The target is a DUF3562 domain-containing protein from Actinomycetes.

Target sequence: MAVETREEDAIRGVVERLTSAYEKTCTPEQVEAAVGTAHAAFSERPVRDFVPVLVERKARALLNEAQG

Starting nanobody, numbered sequentially along the chain: QVQLVESGGGLVQAGGSLRLSCAASGFTFSSSDMGWYRQAPGKQRELVAAILNDGMTYYADFVKGRFTISRGNAKNTVYLQMNSLSVEDTAVYYCATFDLERLRSHSDVYWGQGTQVTVSS

Backbone model:
Amino acid sequence: MAVETREEDAIRGVVERLTSAYEKTCTPEQVEAAVGTAHAAFSERPVRDFVPVLVERKARALLNEAQG
Amino acid sequence: QVQLVESGGGLVQAGGSLRLSCAASGFTFSSSDMGWYRQAPGKQRELVAAILNDGMTYYADFVKGRFTISRGNAKNTVYLQMNSLSVEDTAVYYCATFDLERLRSHSDVYWGQGTQVTVSS
């Protein structure tokens, strides 16, 4: 039985929402990569409950930049 | 001088709905990050939802699509529409403002006085 953290669940939710939001312009793989990059950028934050909020915002910015 | 005043709490049956409001003053509302937290007796205060200065919204996993955060910049007010409430949603709900990019501790958050939400079964 796999046990996942609340943060991991929240990040999966970010991937799901962004995959849907960018389905016409980005592949799911591009979304996963952007979220992964964003998540890594906040590994040092001491207050973790805001990390998914920061990740979603940064990942959106990365995906918007890719659209040019 | 930051003031956040919550309203809209009360007693509601399980499955019911409530709409919380938070009137804000003492800062530039339209450029600030806003959120709702809640705290049940004996538990830690937890983030429920946030709406950022760029309009991005975030919801905690336990929300499961049941709540909607919104803001009315003309009224300096943030709202939380809560649907499909269950007993587990019983808590004091706090409006909050913060600077998400500079936030390092929960002590960096400005809080309202809170509004009680009680869900009975």

All structures and binding outcomes described here are computed predictions, and none has been checked by measurement.

The first candidate, R104E/H106Q, is predicted to show weaker binding than the starting nanobody, which remains the working design. In the binder's CDR3, Arg104 lies against target Arg45 and Pro46, while His106 touches target Val47 and hydrogen-bonds to Asp49. Glutamate could in principle relieve the repulsion between the two arginines, but the candidate cannot be placed reliably on the target, and the effects of the two changes cannot be separated.

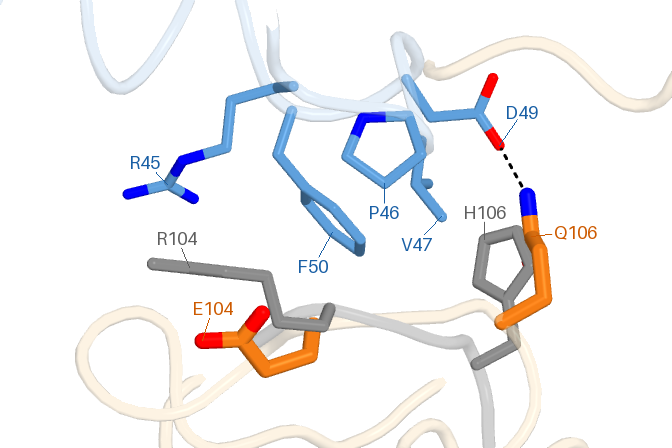
R104E/H106Q is shown with target Arg45, Pro46, Val47, Asp49 and Phe50, with old side chains in gray, new ones in orange and target residues in blue. Here and below, any dashes link polar atoms that lie close in one sampled model; the text counts only contacts that most of the models share.

By the model's reckoning, the L52W candidate is a weaker binder than the working design. Binder Leu52, in CDR2, rests against Val53 and Arg57 on a target helix. No dependable bound arrangement emerges with tryptophan, which suggests that its large, rigid ring fits poorly in the space leucine occupies.

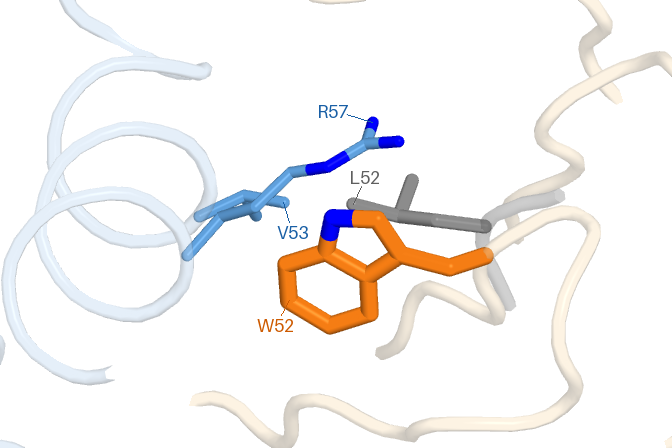
L52W is shown beside target Val53 and Arg57.

Predicted binding after Y58N is weaker. The ring of binder Tyr58, also in CDR2, covers target Pro52 and Val53. Asparagine is shorter and more polar and probably cannot cover this nonpolar patch, although the modelled complex is too uncertain to show its contacts.

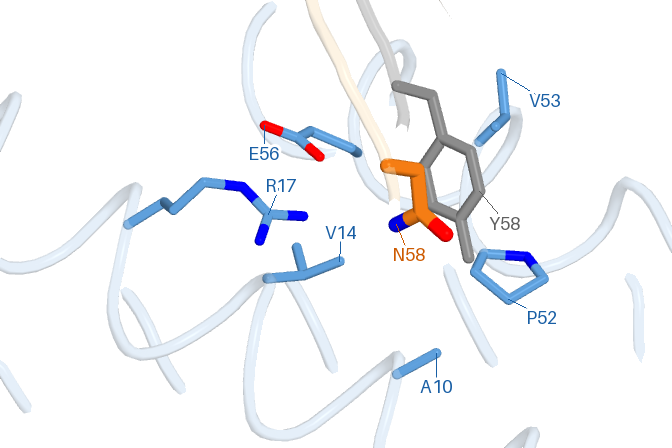
Y58N is shown with target Ala10, Val14, Arg17, Pro52, Val53 and Glu56.

The L100V/V109I candidate, modelled in complex with the target, is seemingly a stronger binder and becomes the working design. In CDR3, Leu100 contacts target Phe50, Val53 and Leu54. The smaller Val100 gives up Val53, keeps the other two and forms a backbone hydrogen bond to target Arg45. Binder position 109 has no consistent contact before or after.

Elsewhere, binder Tyr37 gains a hydrogen bond to target Asp49, and binder Ala50 and Leu103 reach target Phe50 and Val47, respectively. Binder Leu52 loses contact with target Arg57, while target Arg45 loses its backbone hydrogen bond with binder Glu101 and its packing against binder Arg104. A compact residue at 100 may let the interface settle differently, but neither change is tested alone.

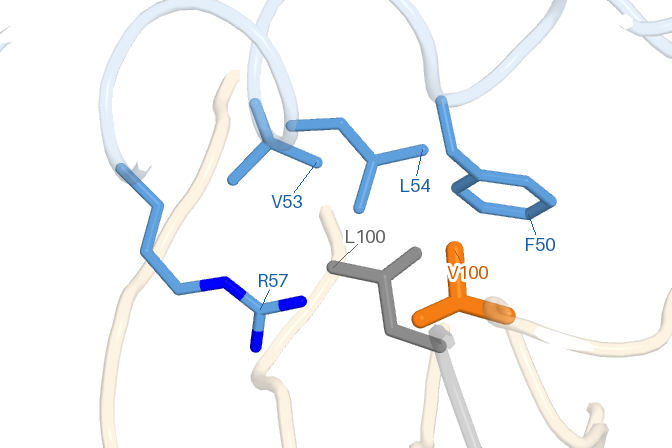
L100V is shown among target Phe50, Val53, Leu54 and Arg57.

One would expect the L52V/D54E candidate to bind the target more weakly than the working design. Both CDR2 positions keep their partners: Val52 still meets target Val53, and Glu54, like Asp54, forms a salt bridge with target Arg57. Binder Tyr58 even gains a contact with target Ala10, and binder Glu101 regains its backbone hydrogen bond to target Arg45. The contacts do not explain the decline.

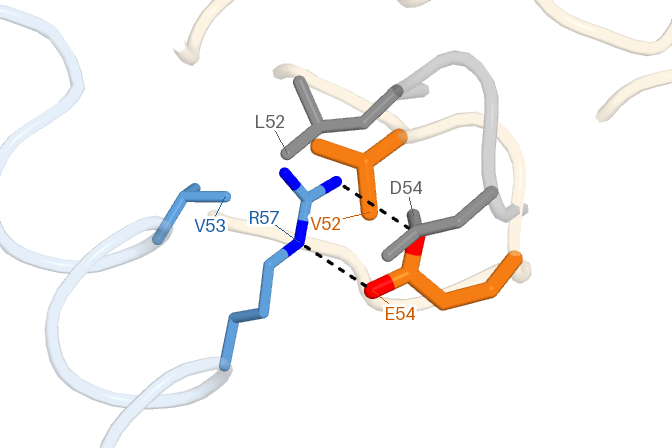
L52V/D54E is shown next to target Val53 and Arg57.

If the binder acquires E101Y/H106Y, the complex is predicted to be less stable. Glu101 in CDR3 forms salt bridges with target Arg45 and Arg57, whereas Tyr101 offers only a backbone hydrogen bond to Arg45. Binder Tyr106 preserves the histidine's hydrogen bond and packing with target Asp49 and adds contact with Val47. Losing the negative charge between two arginines is a plausible cause, though the change at 106 may also contribute.

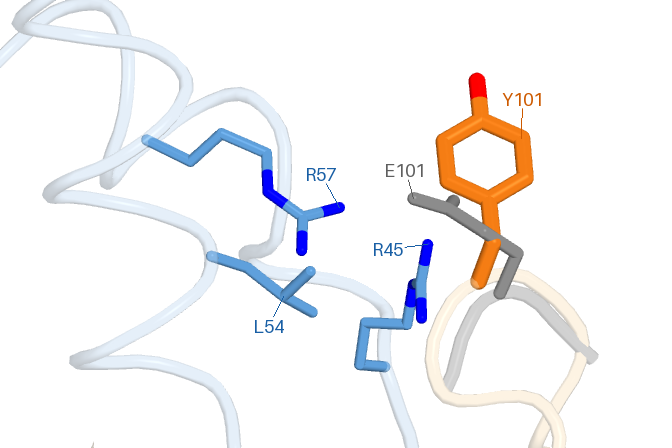
E101Y is shown with target Arg45, Leu54 and Arg57.

The L103I candidate is expected to show binding on par with the working design, and it is not carried forward. Leucine and isoleucine at this CDR3 position both lie against target Val47 and Phe50. This hydrophobic patch apparently tolerates different branching when the size of the side chain stays the same.

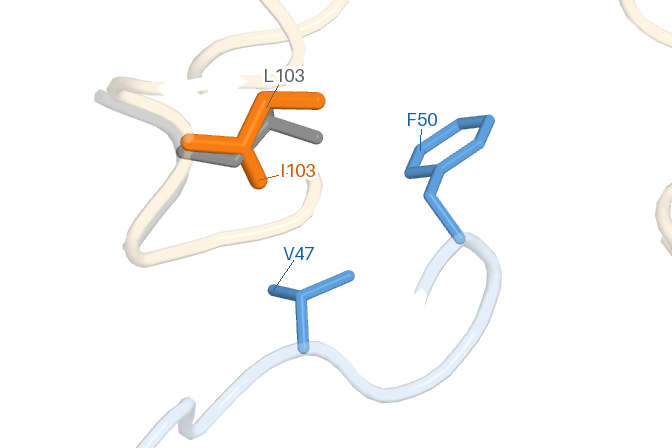
L103I is shown beside target Val47 and Phe50.

As modelled, the L103F candidate is a weaker binder than the working design. Binder Leu103 fits against target Val47 and Phe50, but with phenylalanine the nanobody finds no well-defined position. Together with the isoleucine result, this suggests that hydrophobicity is not enough and that the site suits a medium-sized aliphatic group better than an aromatic ring.

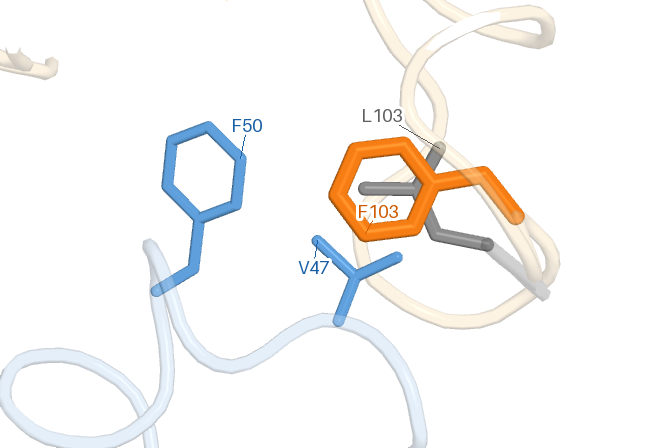
L103F is shown beside target Val47 and Phe50.

Computed binding after Y58W/H106Y is about the same, so the working design is unchanged. Binder Trp58 covers target Pro52 and Val53 as tyrosine does. Binder Tyr106 again keeps the interactions with target Asp49 and adds Val47, while binder Ala50 loses contact with target Phe50. A larger aromatic residue seems acceptable at 58, although opposing effects of the two changes could be cancelling.

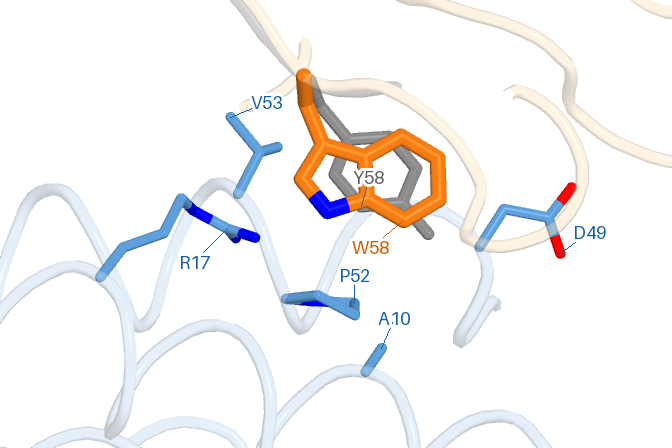
Y58W is shown with target Ala10, Arg17, Asp49, Pro52 and Val53.

Modelled with the target, the V100R candidate appears to be a far weaker binder. Binder Val100 sits against target Phe50 and Leu54 and makes a backbone hydrogen bond to Arg45. The arginine variant yields no trustworthy complex. A long, charged side chain is probably a poor match for this hydrophobic spot, particularly with the positive charges of target Arg45 and Arg57 nearby.

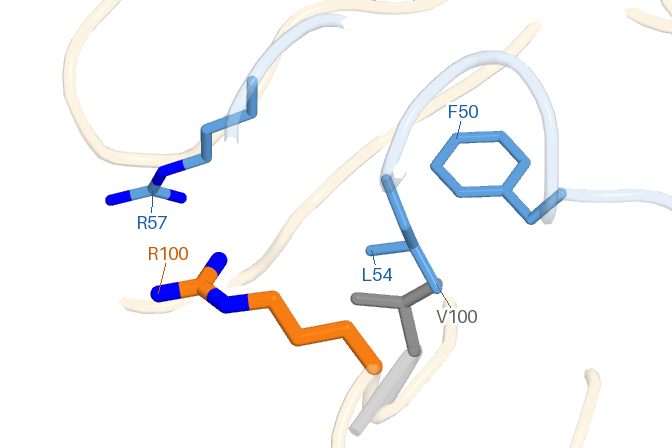
V100R is shown among target Phe50, Leu54 and Arg57.

One would expect the F98Y/E101W candidate to bind much more weakly than the working design. In CDR3, Phe98 contacts target Phe50, and Glu101 pairs with target Arg45 and Arg57. The changes add a hydroxyl at a nonpolar contact and replace the acid with a bulky neutral ring. Either could be costly, and the new contacts cannot be assigned with confidence.

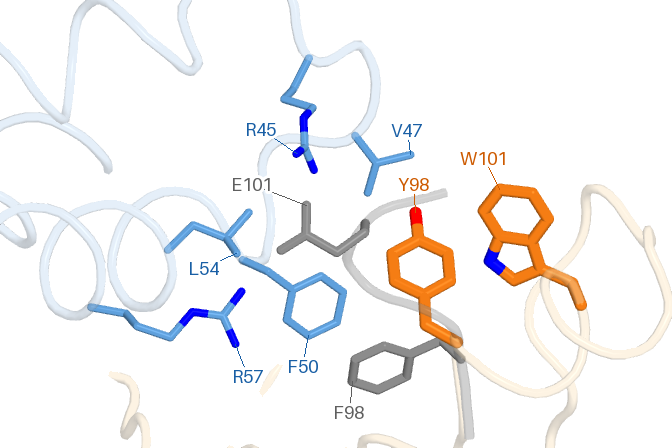
F98Y/E101W, laid onto the working design's pose, is shown with target Arg45, Val47, Phe50, Leu54 and Arg57.

With M56F in the binder, the complex is predicted to be more stable, and this candidate becomes the working design. Met56 in CDR2 lies along target Glu56 and Arg57, and Phe56 keeps both while also reaching target Val53. The flat ring plausibly covers more of the helix, including the nonpolar stems of its charged side chains.

Binder Leu52 also regains target Arg57, binder Tyr58 reaches target Glu56, and the binder's own Arg45 forms a backbone hydrogen bond to target Arg6. Packing is lost between binder Ala50 and target Phe50, and between binder His106 and target Asp49.

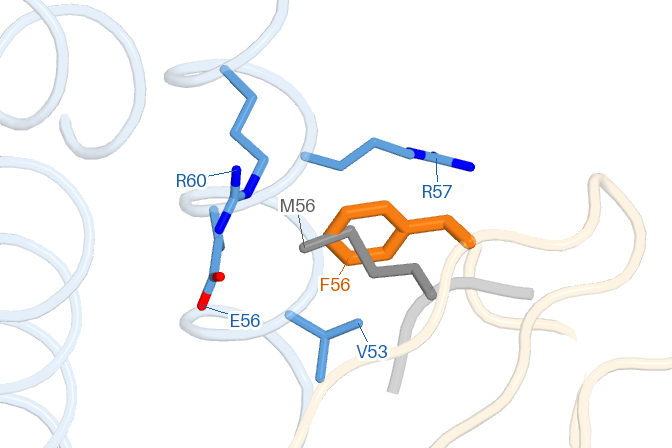
M56F is shown with target Val53, Glu56, Arg57 and Arg60.

The Y58I/F98S candidate is predicted to show far weaker binding than the working design. Binder Tyr58 now lies over target Pro52, Val53 and Glu56, and binder Phe98 meets target Phe50. The changes remove an aromatic ring from both CDR2 and CDR3, and the resulting nanobody has no reliable placement. Isoleucine lacks the flat face of tyrosine, and serine is small and polar, so both target patches may be left poorly covered. How much each change costs is unresolved.

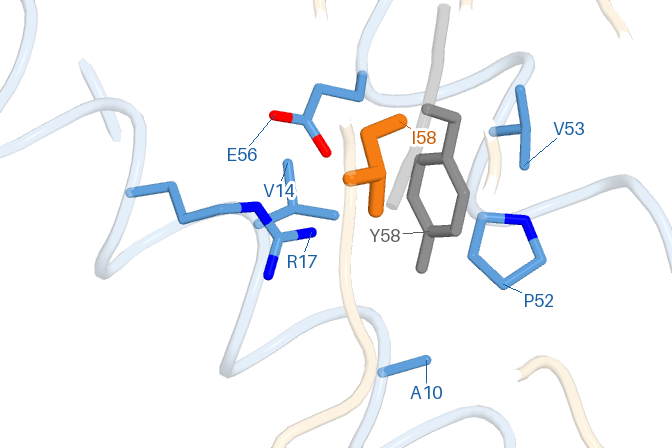
Y58I is shown with target Ala10, Val14, Arg17, Pro52, Val53 and Glu56.

By the model's reckoning, the H106Y candidate is a weaker binder than the working design. Binder His106 now touches target Val47 and hydrogen-bonds to Asp49. Tyrosine keeps both interactions and adds packing against Asp49, so the contacts do not account for the result. Tested alone in this background, the change shows that added contact need not improve a design.

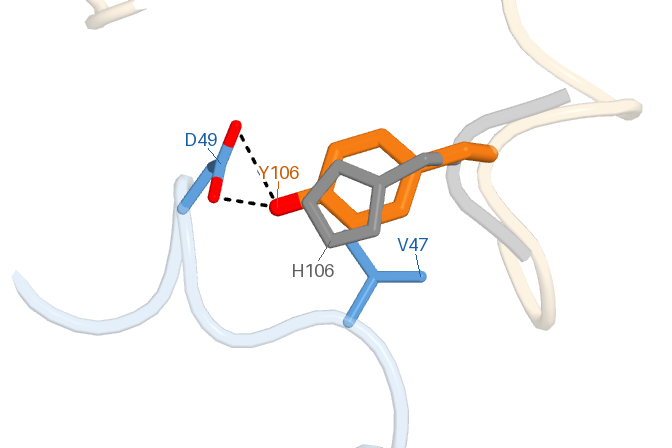
H106Y is shown beside target Val47 and Asp49.

Predicted binding after A50V/S105R is stronger, and both changes enter the working design. Binder Ala50, in CDR2, only grazes target Val53, whereas Val50 sits against both target Phe50 and Val53. In CDR3, Arg105 makes no more than marginal contact with target Val47, like the serine it replaces. The two extra methyl groups of valine may fill a small gap over the hydrophobic surface, but without either change tested alone, the gain belongs to the pair.

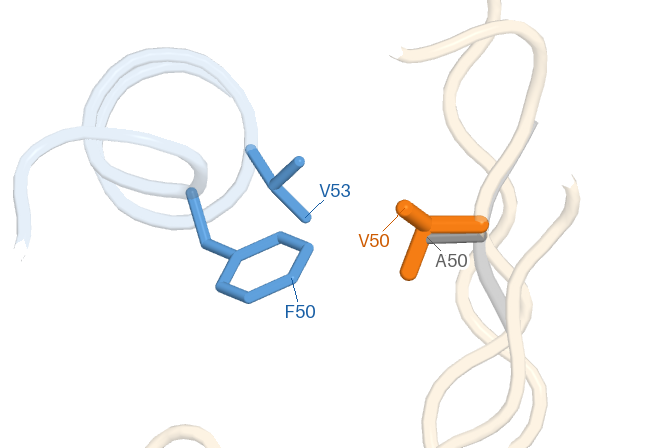
A50V is shown next to target Phe50 and Val53.

The R104I/H106V candidate, modelled in complex with the target, is seemingly a weaker binder. Binder Arg104 only brushes target Pro46 and Val47, and Ile104 makes firmer contact with Pro46. Binder Val106 keeps the histidine's contact with target Val47, but its side chain cannot hydrogen-bond to Asp49. The new nonpolar contact may be too little to repay the loss of that bond, although the two effects are not isolated.

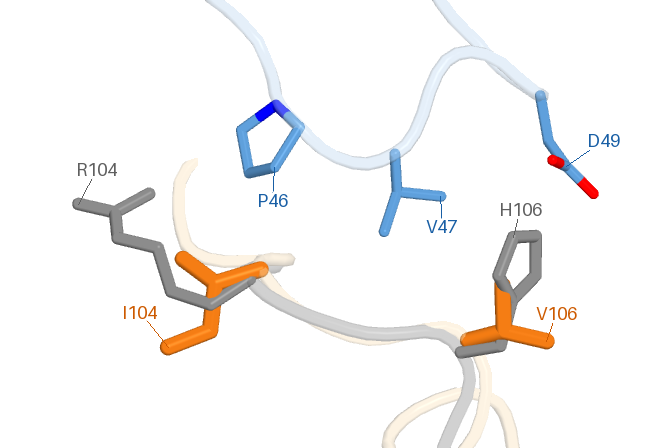
R104I/H106V is shown with target Pro46, Val47 and Asp49.

One would expect the F56E/R105Y candidate to bind far more weakly than the working design. Binder Phe56 spans target Val53, Glu56 and Arg57, while binder Arg105 lies at the edge of the interface near target Val47. Glutamate removes the ring and would bring a negative charge close to target Glu56, which could outweigh any attraction to Arg57. This remains an inference, because the complex is poorly defined and Tyr105 may share responsibility.

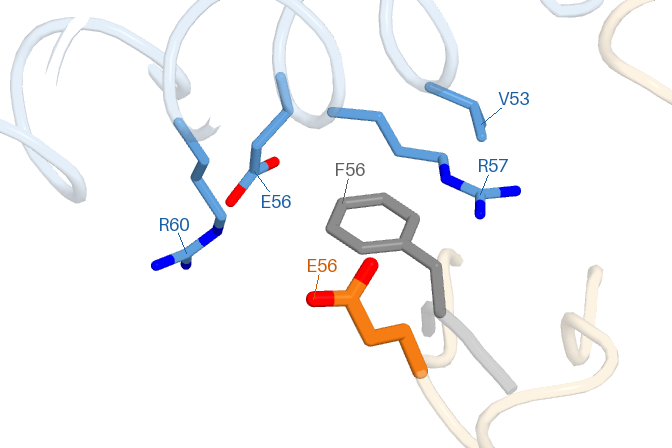
F56E is shown with target Val53, Glu56, Arg57 and Arg60.

The best design overall carries A50V/M56F/L100V/S105R/V109I and is predicted to bind far more strongly than the starting nanobody. Its interface is modelled with moderate confidence.

Final sequence: QVQLVESGGGLVQAGGSLRLSCAASGFTFSSSDMGWYRQAPGKQRELVAVILNDGFTYYADFVKGRFTISRGNAKNTVYLQMNSLSVEDTAVYYCATFDVERLRRHSDIYWGQGTQVTVSS

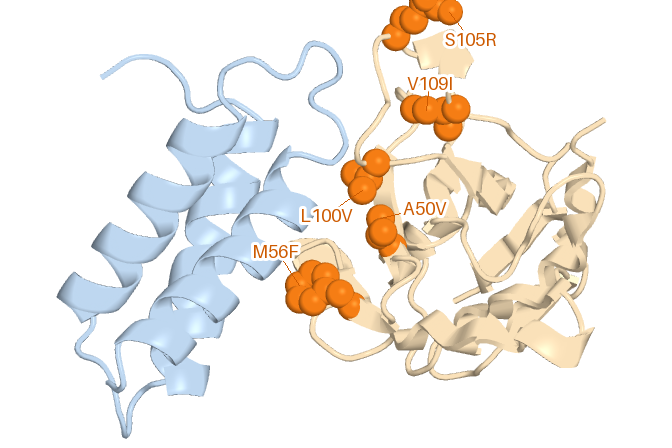
The final complex is shown with the target in pale blue, the binder in pale orange and the side chains that differ from the start as orange spheres.

Taken together, the predictions favor a binder that closely covers the hydrophobic surface formed by target Val47 and Phe50 in a loop and Pro52, Val53 and Leu54 in the adjoining helix. Target Phe50 is its center, surrounded in the final model by binder Tyr37, Leu47, Val50, Phe98, Val100, Leu103 and Ile109. Aliphatic side chains of modest size are favored on this surface: valine at binder positions 50 and 100, each introduced alongside another change, leucine at 52, and leucine or isoleucine at 103. Aromatic rings are favored at binder positions 56, 58 and 98, with the clearest single gain coming from phenylalanine at 56.

Around this core, the favored design meets the target's charges with complementary groups. Binder Glu101 pairs with target Arg45 and Arg57, binder Asp54 with target Arg57, and binder Asp61, which is never varied, with target Arg17. Binder Tyr37 and His106 hydrogen-bond to target Asp49, and no candidate that replaces the histidine improves on the working design.

The predictions argue against large rings at binder positions 52 and 103, a small polar residue at 58 and, especially, arginine at 100. With less certainty, since the changes come in pairs, they also argue against an acid at 56, the loss of the acid at 101 and the replacement of Phe98.